The target was a TetR/AcrR family transcriptional regulator from Actinomycetota.

Target sequence: MADAASEPRRNGRSTDTHQRIHEVALDLFLQRGFSHTTLQDIADELGLTRAALYYHYRSKDDLIASLIQPAKDAVDAFLDHAQRTDPPARELLEGFFDLNYRHRRIFLALVRDPTGLGSVDAEGWVTELAATAQRLLAGDDPTPDGRIRAVVAINGLSRCATVLPDIPHDELRRRSVDLGLQILEDQR

Starting minibinder sequence: SYSLAEQNFRPTLFELAAQAYGAVSKEAKEKIEAVIRNGGSEEEIEAIRREKKRKNDAIAEAIRKALA

In silico complex, binder last:
Amino acid sequence: MADAASEPRRNGRSTDTHQRIHEVALDLFLQRGFSHTTLQDIADELGLTRAALYYHYRSKDDLIASLIQPAKDAVDAFLDHAQRTDPPARELLEGFFDLNYRHRRIFLALVRDPTGLGSVDAEGWVTELAATAQRLLAGDDPTPDGRIRAVVAINGLSRCATVLPDIPHDELRRRSVDLGLQILEDQR
Amino acid sequence: SYSLAEQNFRPTLFELAAQAYGAVSKEAKEKIEAVIRNGGSEEEIEAIRREKKRKNDAIAEAIRKALA
Repeated sequence: MADAASEPRRNGRSTDTHQRIHEVALDLFLQRGFSHTTLQDIADELGLTRAALYYHYRSKDDLIASLIQPAKDAVDAFLDHAQRTDPPARELLEGFFDLNYRHRRIFLALVRDPTGLGSVDAEGWVTELAATAQRLLAGDDPTPDGRIRAVVAINGLSRCATVLPDIPHDELRRRSVDLGLQILEDQR
Repeated sequence: SYSLAEQNFRPTLFELAAQAYGAVSKEAKEKIEAVIRNGGSEEEIEAIRREKKRKNDAIAEAIRKALA
């Protein structure tokens, strides 16, 4: 209803077009998978010619990379910061939630069709996020109990951030982080 | 039983794909670094990129078959 009314800003016209392309492409990738979505499909949905879309992205790989790269950069920054600073558990859980929530659509698209990983440098970042967060929460030389608690907290938090879109963001964030902390600090 | 425990452990398709694409990326990066370290040519680097692409295409084909 109201979403059709926005006019492009004069100074932001190219940025608005890229954002529009990204939104449509991501919707189609979530719906059909990377393998079954063509640049022509995306152009058709946007009301653009194939040539107009090629002006922005020379290949499907380039478009997919442009969608994934911000998530990859955010993962790399999160891991670098967390490993360098060893933050308190609440800070780590909040950052982990925020990362997964912000990028949940591209993460879900990759889970549904992992061929998108062929468009980027896939070394390490996808497989290391949860494992590194778990190790930092468990600490140096952890007990088996501490390891189990970290695994449960991180995996539960990741799922909350990505697959519960109907719960308002602030409520979901607070409730899921608080539960993760309870799991880590439960002394029973 | 021993066999029941083994049957209950399966990595997801996403995890397997991430491992496979990650290994290809790591191998290509190491080979390119070695070429650069040894003063090799851009042609040698491009050959490594073509090999990476062939391997990624094979991974994608395997994934498509698994999803079918």

Every verdict on binding came from a predicted interface, so structures and outcomes alike were computed, not measured.

The first design made two changes, S25T and A60D, to the starting binder, which served as the reference. Ser25, on helix 1, hydrogen-bonded to the backbone of target Ala122 and lay against target Glu123, while Ala60, on helix 2, rested on target Thr115. This was expected to be a far weaker binder, and it could not be placed reliably on the target. A branched side chain at 25 or a buried charge at 60 could each have been responsible.

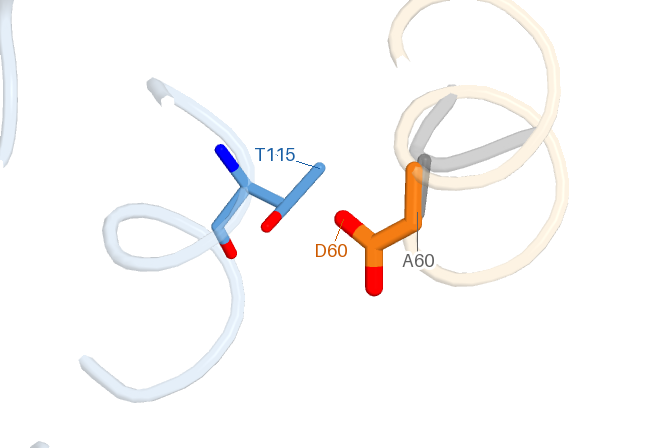
A60D near target Thr115, overlaid on the reference pose, with the old side chain gray, the new one orange and the target blue. Dashes in these pictures mark polar contacts in a single prediction; some don't hold up in repeat predictions, and the text doesn't count them.

Next came L13Y and Y21T, both on helix 1. Leu13 only grazed target Pro114, whereas Tyr21 lay across the target's Thr115, Leu117 and Gly118. A much weaker binder was expected, with no dependable binding mode. Threonine probably could not cover the surface that the ring had, though the added bulk at 13 may also have hurt.

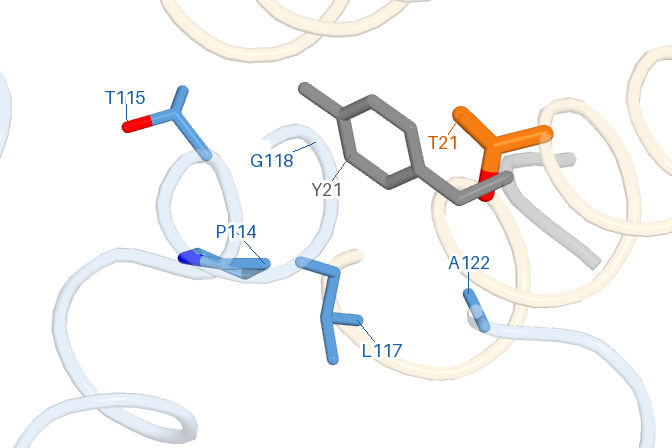
Y21T overlaid on the reference pose, near target Thr115, Leu117 and Gly118.

Y21W enlarged the same ring, and K26A shortened a helix 1 lysine that leaned on target Glu123. The pair was expected to make a far weaker binder, and its position on the target was uncertain. The indole may have been too large for the site, but its effect could not be separated from the loss of the lysine.

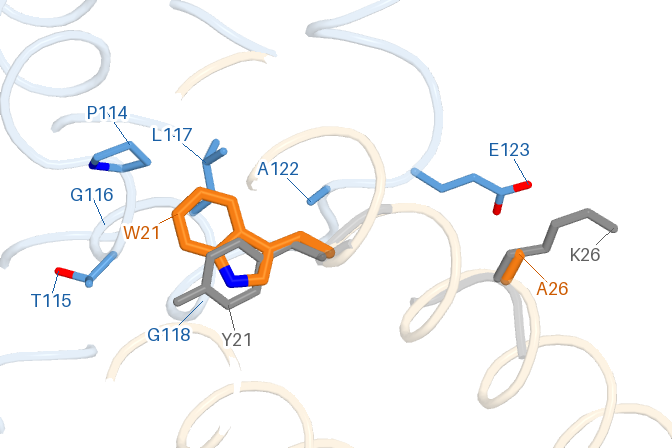
Y21W and K26A on the reference pose, with target Pro114 through Gly118, Ala122 and Glu123.

Y21N and K26R put a small amide in place of the ring over target Leu117 and Gly118, and kept a positive charge by target Glu123. The expectation was a much weaker binder, again without a trustworthy placement. Since lysine to arginine is conservative, the missing aromatic surface was the likelier cause.

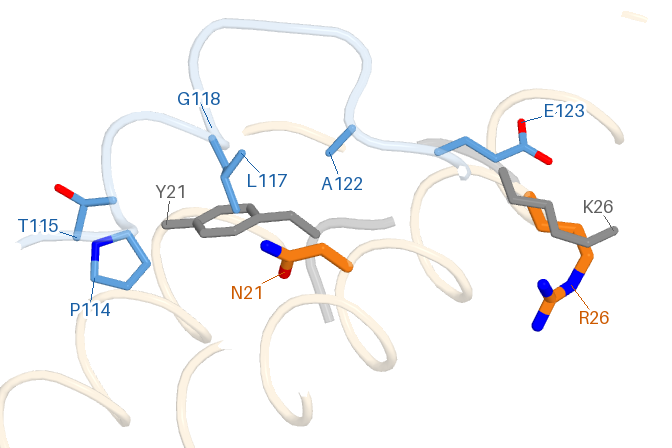
Y21N and K26R superposed on the reference pose, near target Leu117, Gly118 and Glu123.

Another design combined Y21H and S25N, at the ring and the serine bonded to target Ala122, with N56T and L67S on helix 2. Asn56 had brushed target Gly118, and Leu67 target Arg112. It was expected to be a far weaker binder, and no convincing complex emerged. The blame could not be assigned to one change, but every design lacking Tyr21 had fared this way, suggesting that the site suited tyrosine's particular size and shape.

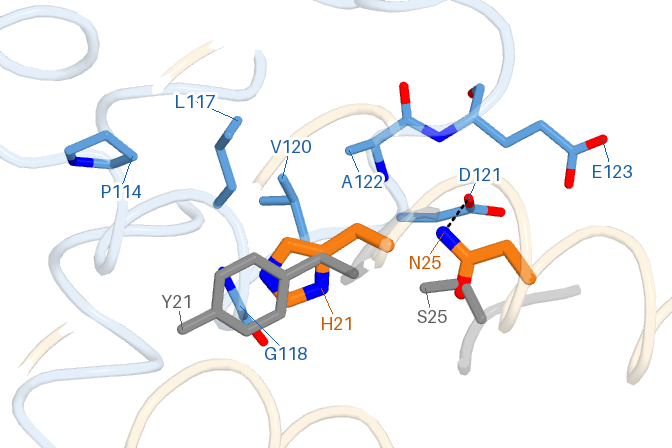
Y21H and S25N with target Leu117, Gly118 and Val120 through Glu123.

P11L and K29R both fell on helix 1. Pro11 had no consistent contact, and Lys29 formed salt bridges with the target's Asp121 and Glu123. This design was expected to be a stronger binder and became the reference. Leu11 settled against target Val111, Arg29 bridged to Glu123 alone, and the binder's Tyr2 gained a hydrogen bond to target Arg112. Leucine plausibly added hydrophobic contact while relieving the helix of a proline, although the arginine may have shared the credit.

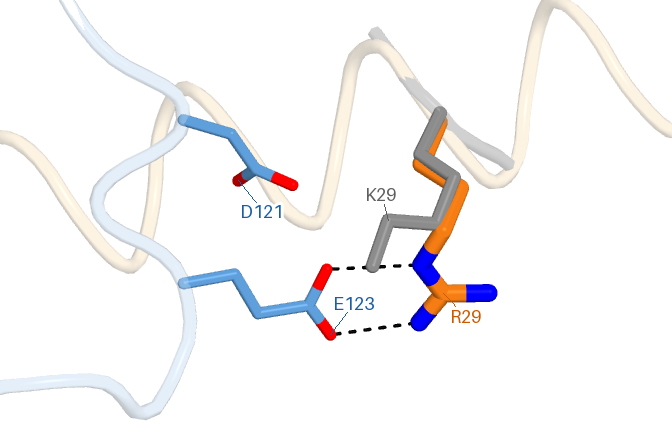
K29R beside target Asp121 and Glu123.

Y2N removed that tyrosine from the binder's N-terminal loop, and K26R exchanged the lysine lying on target Glu123. Binding was expected to be about as strong as before, so the reference stayed. Asn2 made no lasting contact, while Arg26 still rested on Glu123. The hydrogen bond to target Arg112 seemed dispensable, and arginine appeared acceptable at 26.

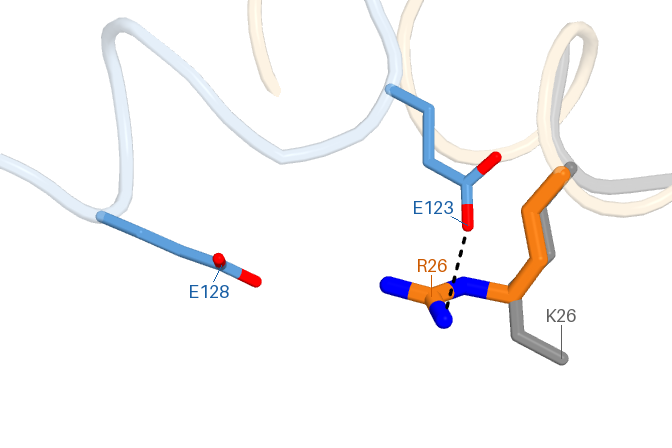
K26R with target Glu123 and Glu128.

Q19E altered a helix 1 glutamine that just reached target Thr127, and S25R replaced the serine bonded to target Ala122. The result was expected to be a weaker binder. Glu19 had no stable partner, Arg25 lay against the target's Ala122 and Glu123 without the backbone hydrogen bond, and binder Phe14 came off target Pro114. Arginine was probably too long for a position so close to the target's loop.

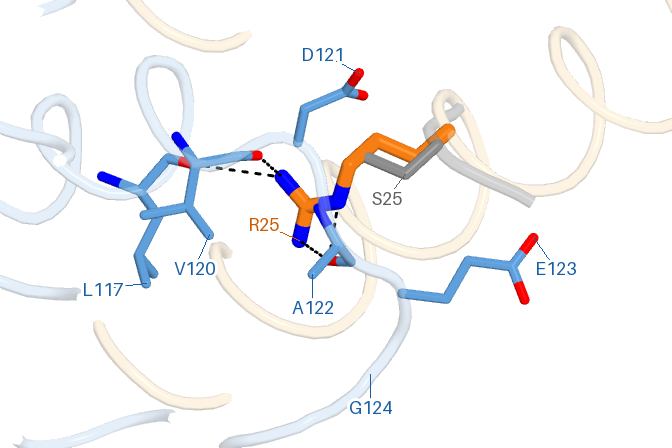
S25R near target Leu117 and Val120 through Gly124.

Y2F took away the hydroxyl of the tyrosine bonded to target Arg112, and E15M replaced a helix 1 glutamate that had no regular contact. Together they were expected to give a stronger binder, and both were carried into a new reference. Phe2 lay against Arg112, and Met15 reached target Thr127. Extra nonpolar contact was a reasonable explanation, though neither change was tested alone.

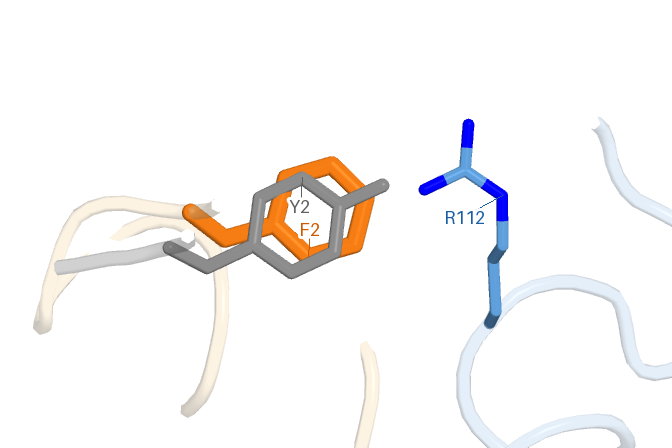
Y2F next to target Arg112.

The next design carried Q19E, S25N, K65E and A68S. Gln19 skimmed target Thr127, Ser25 held the backbone of target Ala122 and touched target Glu123, and Lys65 and Ala68, at the C-terminal end, had no steady partners. A stronger binder was expected, and all four changes passed into the reference. Asn25 kept the backbone hydrogen bond, Glu19 remained marginal, and the other two stayed out of contact. Elsewhere, binder Arg10 met target Val111 and binder Lys52 formed a salt bridge with target Asp121, while the binder's Phe14 and Ala17 left target Pro114. The binder seemed to have reseated itself, perhaps around the longer reach of asparagine.

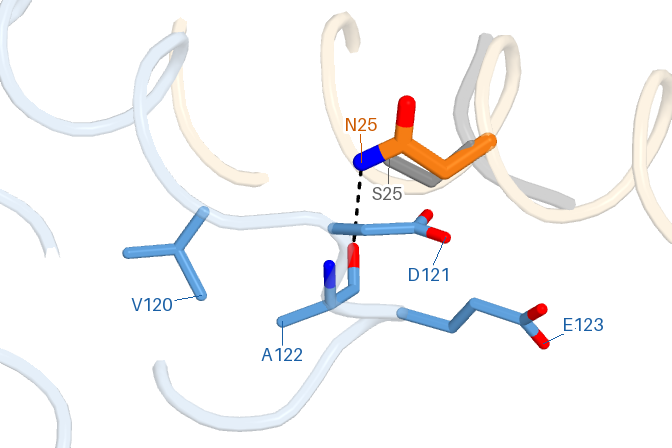
S25N alongside target Val120 through Glu123.

M15E and N25S restored two starting residues, accompanied by E19M and R64I. Met15 had covered the target's Val126 and Thr127, Glu19 had grazed Thr127, Asn25 had bonded to target Ala122, and Arg64 on helix 2 had rested on target Ser35. This combination was expected to be a weaker binder. Glu15 and Met19 hardly reached Thr127, while Ser25 kept the hydrogen bond and Ile64 stayed on Ser35. The binder's Phe14 and Ala17 returned to target Pro114 and its Asn56 bonded to the backbone of target Gly118, but its Phe2 and Arg10 lost their packing and its Lys52 lost the salt bridge. Undoing the newer seating and the methionine contact may have been the cost.

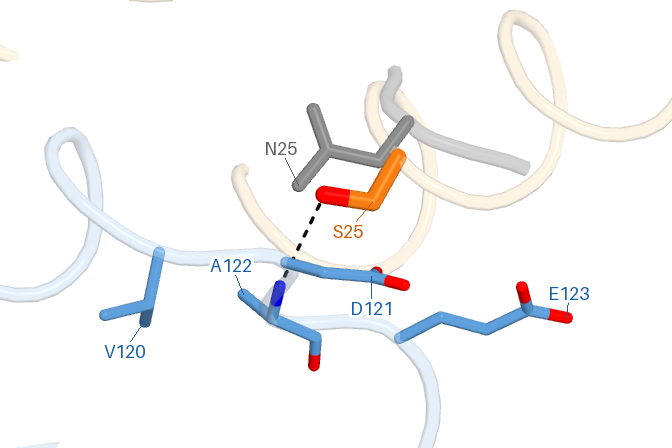
N25S with target Val120 through Glu123.

K52N and L67F both lay on helix 2, where Lys52 paired with target Asp121 and Leu67 lightly touched the target's Arg112, Asp113 and Pro114. The design was expected to be a far weaker binder. Phe67 did press on Pro114, but Asn52 found no partner and binder Asn25 lost its hydrogen bond. Releasing two polar links to the target's loop probably outweighed the new packing, whichever change set it off.

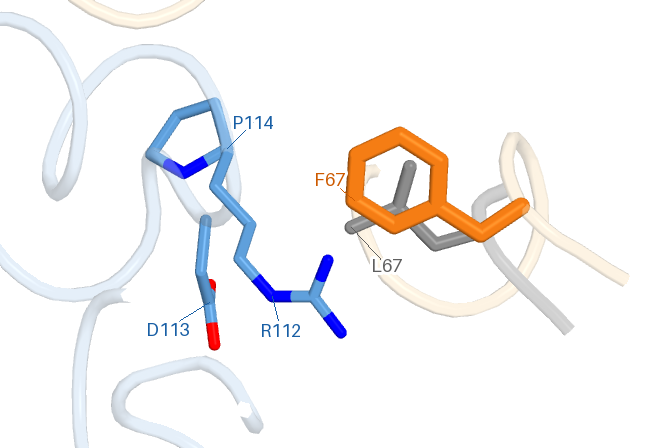
L67F near target Arg112, Asp113 and Pro114.

N25R replaced the asparagine bonded to target Ala122, and R29K the arginine that both lay along target Glu123 and paired with its charge. A much weaker binder was expected. Yet Arg25 bonded to the backbone of the target's Val120 and Ala122 and bridged to its Asp121, and binder Phe14 regained target Pro114. Lys29 kept the salt bridge without the packing. These contacts did not explain so large a drop.

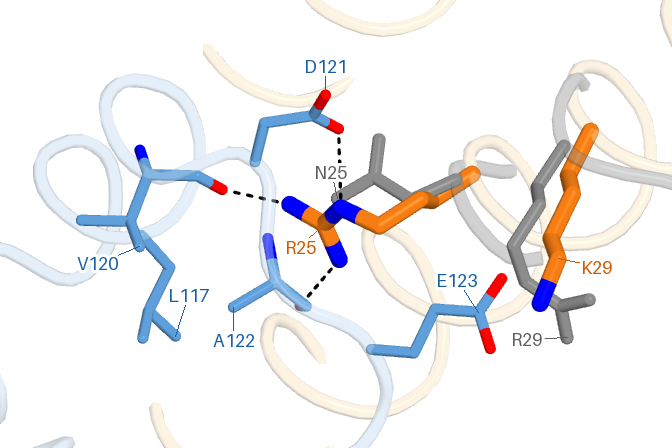
N25R and R29K with target Leu117 and Val120 through Glu123.

G22N added a side chain where helix 1 passed close to the target's Ala122, Glu123 and Gly124, and K26N shortened the lysine on Glu123. This was expected to be a far weaker binder. Asn22 only brushed target Thr127, and Asn26 had no consistent contact. The binder also lost the packing of Met15 on Thr127 and of Arg29 on Glu123, along with its Lys52 salt bridge. Glycine may have allowed a close approach that asparagine blocked, though the lost charge at 26 could have mattered as much.

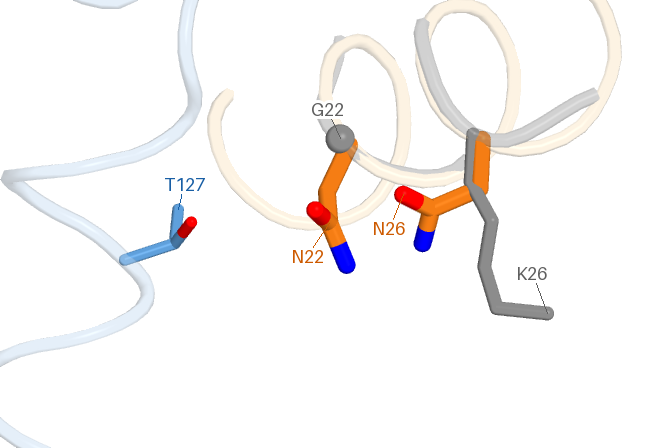
G22N and K26N with target Thr127, the reference binder overlaid on the new pose.

A47E and A58E put acids in place of two helix 2 alanines that did not engage the target. The design was expected to be neither a stronger nor a weaker binder, and it was not kept. Neither glutamate made a lasting contact, presumably because both faced solvent.

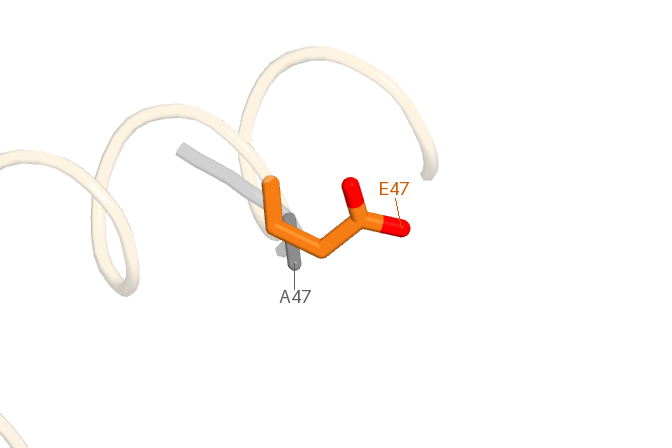
A47E, with no target residue near enough to draw.

F2L replaced the ring lying on target Arg112, and R29K the arginine paired with target Glu123. Here the expectation was a weaker binder. Leu2 scarcely reached Arg112, and Lys29 retained the salt bridge but no longer lay along Glu123. Each change gave up a flat group, and the reduced contact surface probably accounted for the decline.

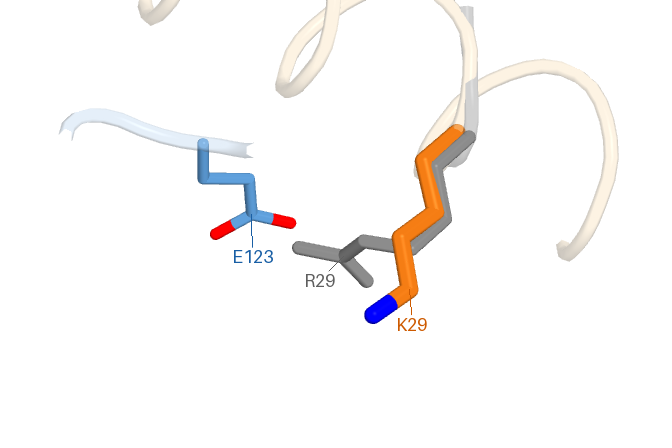
R29K beside target Glu123.

F2L was then paired with N25P, altering the contact with target Arg112 and the residue bonded to target Ala122. The pair was expected to make a much weaker binder. Leu2 again only grazed Arg112, and Pro25 sat against the target's Ala122 and Glu123 with no hydrogen bond. The binder's Phe14 and Ala17 regained target Pro114, but its Met15 left target Thr127 and its Arg10 came near the like charge of Arg112. Proline cannot donate a hydrogen bond and tends to distort helices, which made it the likelier culprit.

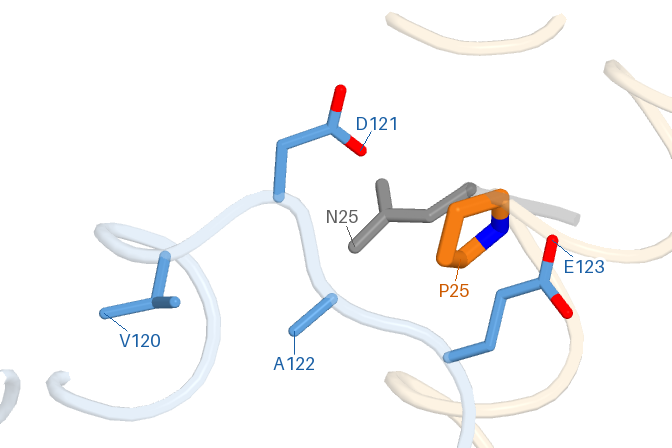
N25P near target Val120 through Glu123.

K26E reversed the charge of the lysine resting on target Glu123, and A58Y enlarged an alanine outside the interface. A far weaker binder was expected. Glu26 kept only a faint contact with Glu123 and Tyr58 found no partner, although binder Phe14 returned to target Pro114. Repulsion between the two glutamates was the simplest reading, especially as position 58 had tolerated a change before.

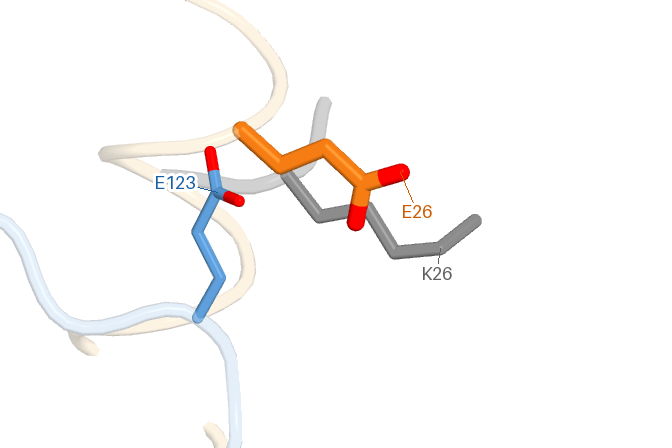
K26E next to target Glu123.

The best design overall was the reference carrying Y2F, P11L, E15M, Q19E, S25N, K29R, K65E and A68S. It was expected to be a far stronger binder than the starting design, and its interface was predicted with confidence.

Its sequence: SFSLAEQNFRLTLFMLAAEAYGAVNKEAREKIEAVIRNGGSEEEIEAIRREKKRKNDAIAEAIREALS

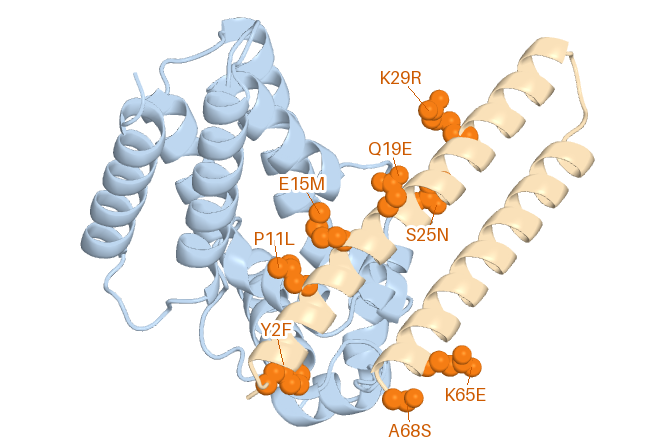
The whole final complex, with the target pale blue, the binder pale orange and side chains that differ from the start as orange spheres.

Taken together, the predictions favored a nonpolar face on helix 1 against the target's helical surface. Leu11 met target Val111 and Arg159, Phe14 lay among target Leu110, Val111, Leu117 and Val126, Met15 and Ala18 covered Val126, and Tyr21 lay over target Leu117 and Gly118. At the edge, the binder's Phe2 and Arg10 engaged target Arg112. On helix 2, Ala60 and Ile63 sat on target Thr115 and Arg64 on target Ser35. Several of these binder residues, including Phe14, were never varied, and none was changed alone.

Against the target's acidic loop, the predictions favored a small hydrogen-bond donor at 25, asparagine in the best design, for the backbone of target Ala122. Around it they favored positive side chains: lysine or arginine at 26 and arginine at 29 for target Glu123, and lysine at 52 for target Asp121. They disfavored designs that replaced Tyr21, put arginine, proline or threonine at 25, removed the positive charge at 26 or 52, or placed a larger polar side chain at Gly22 or Ala60.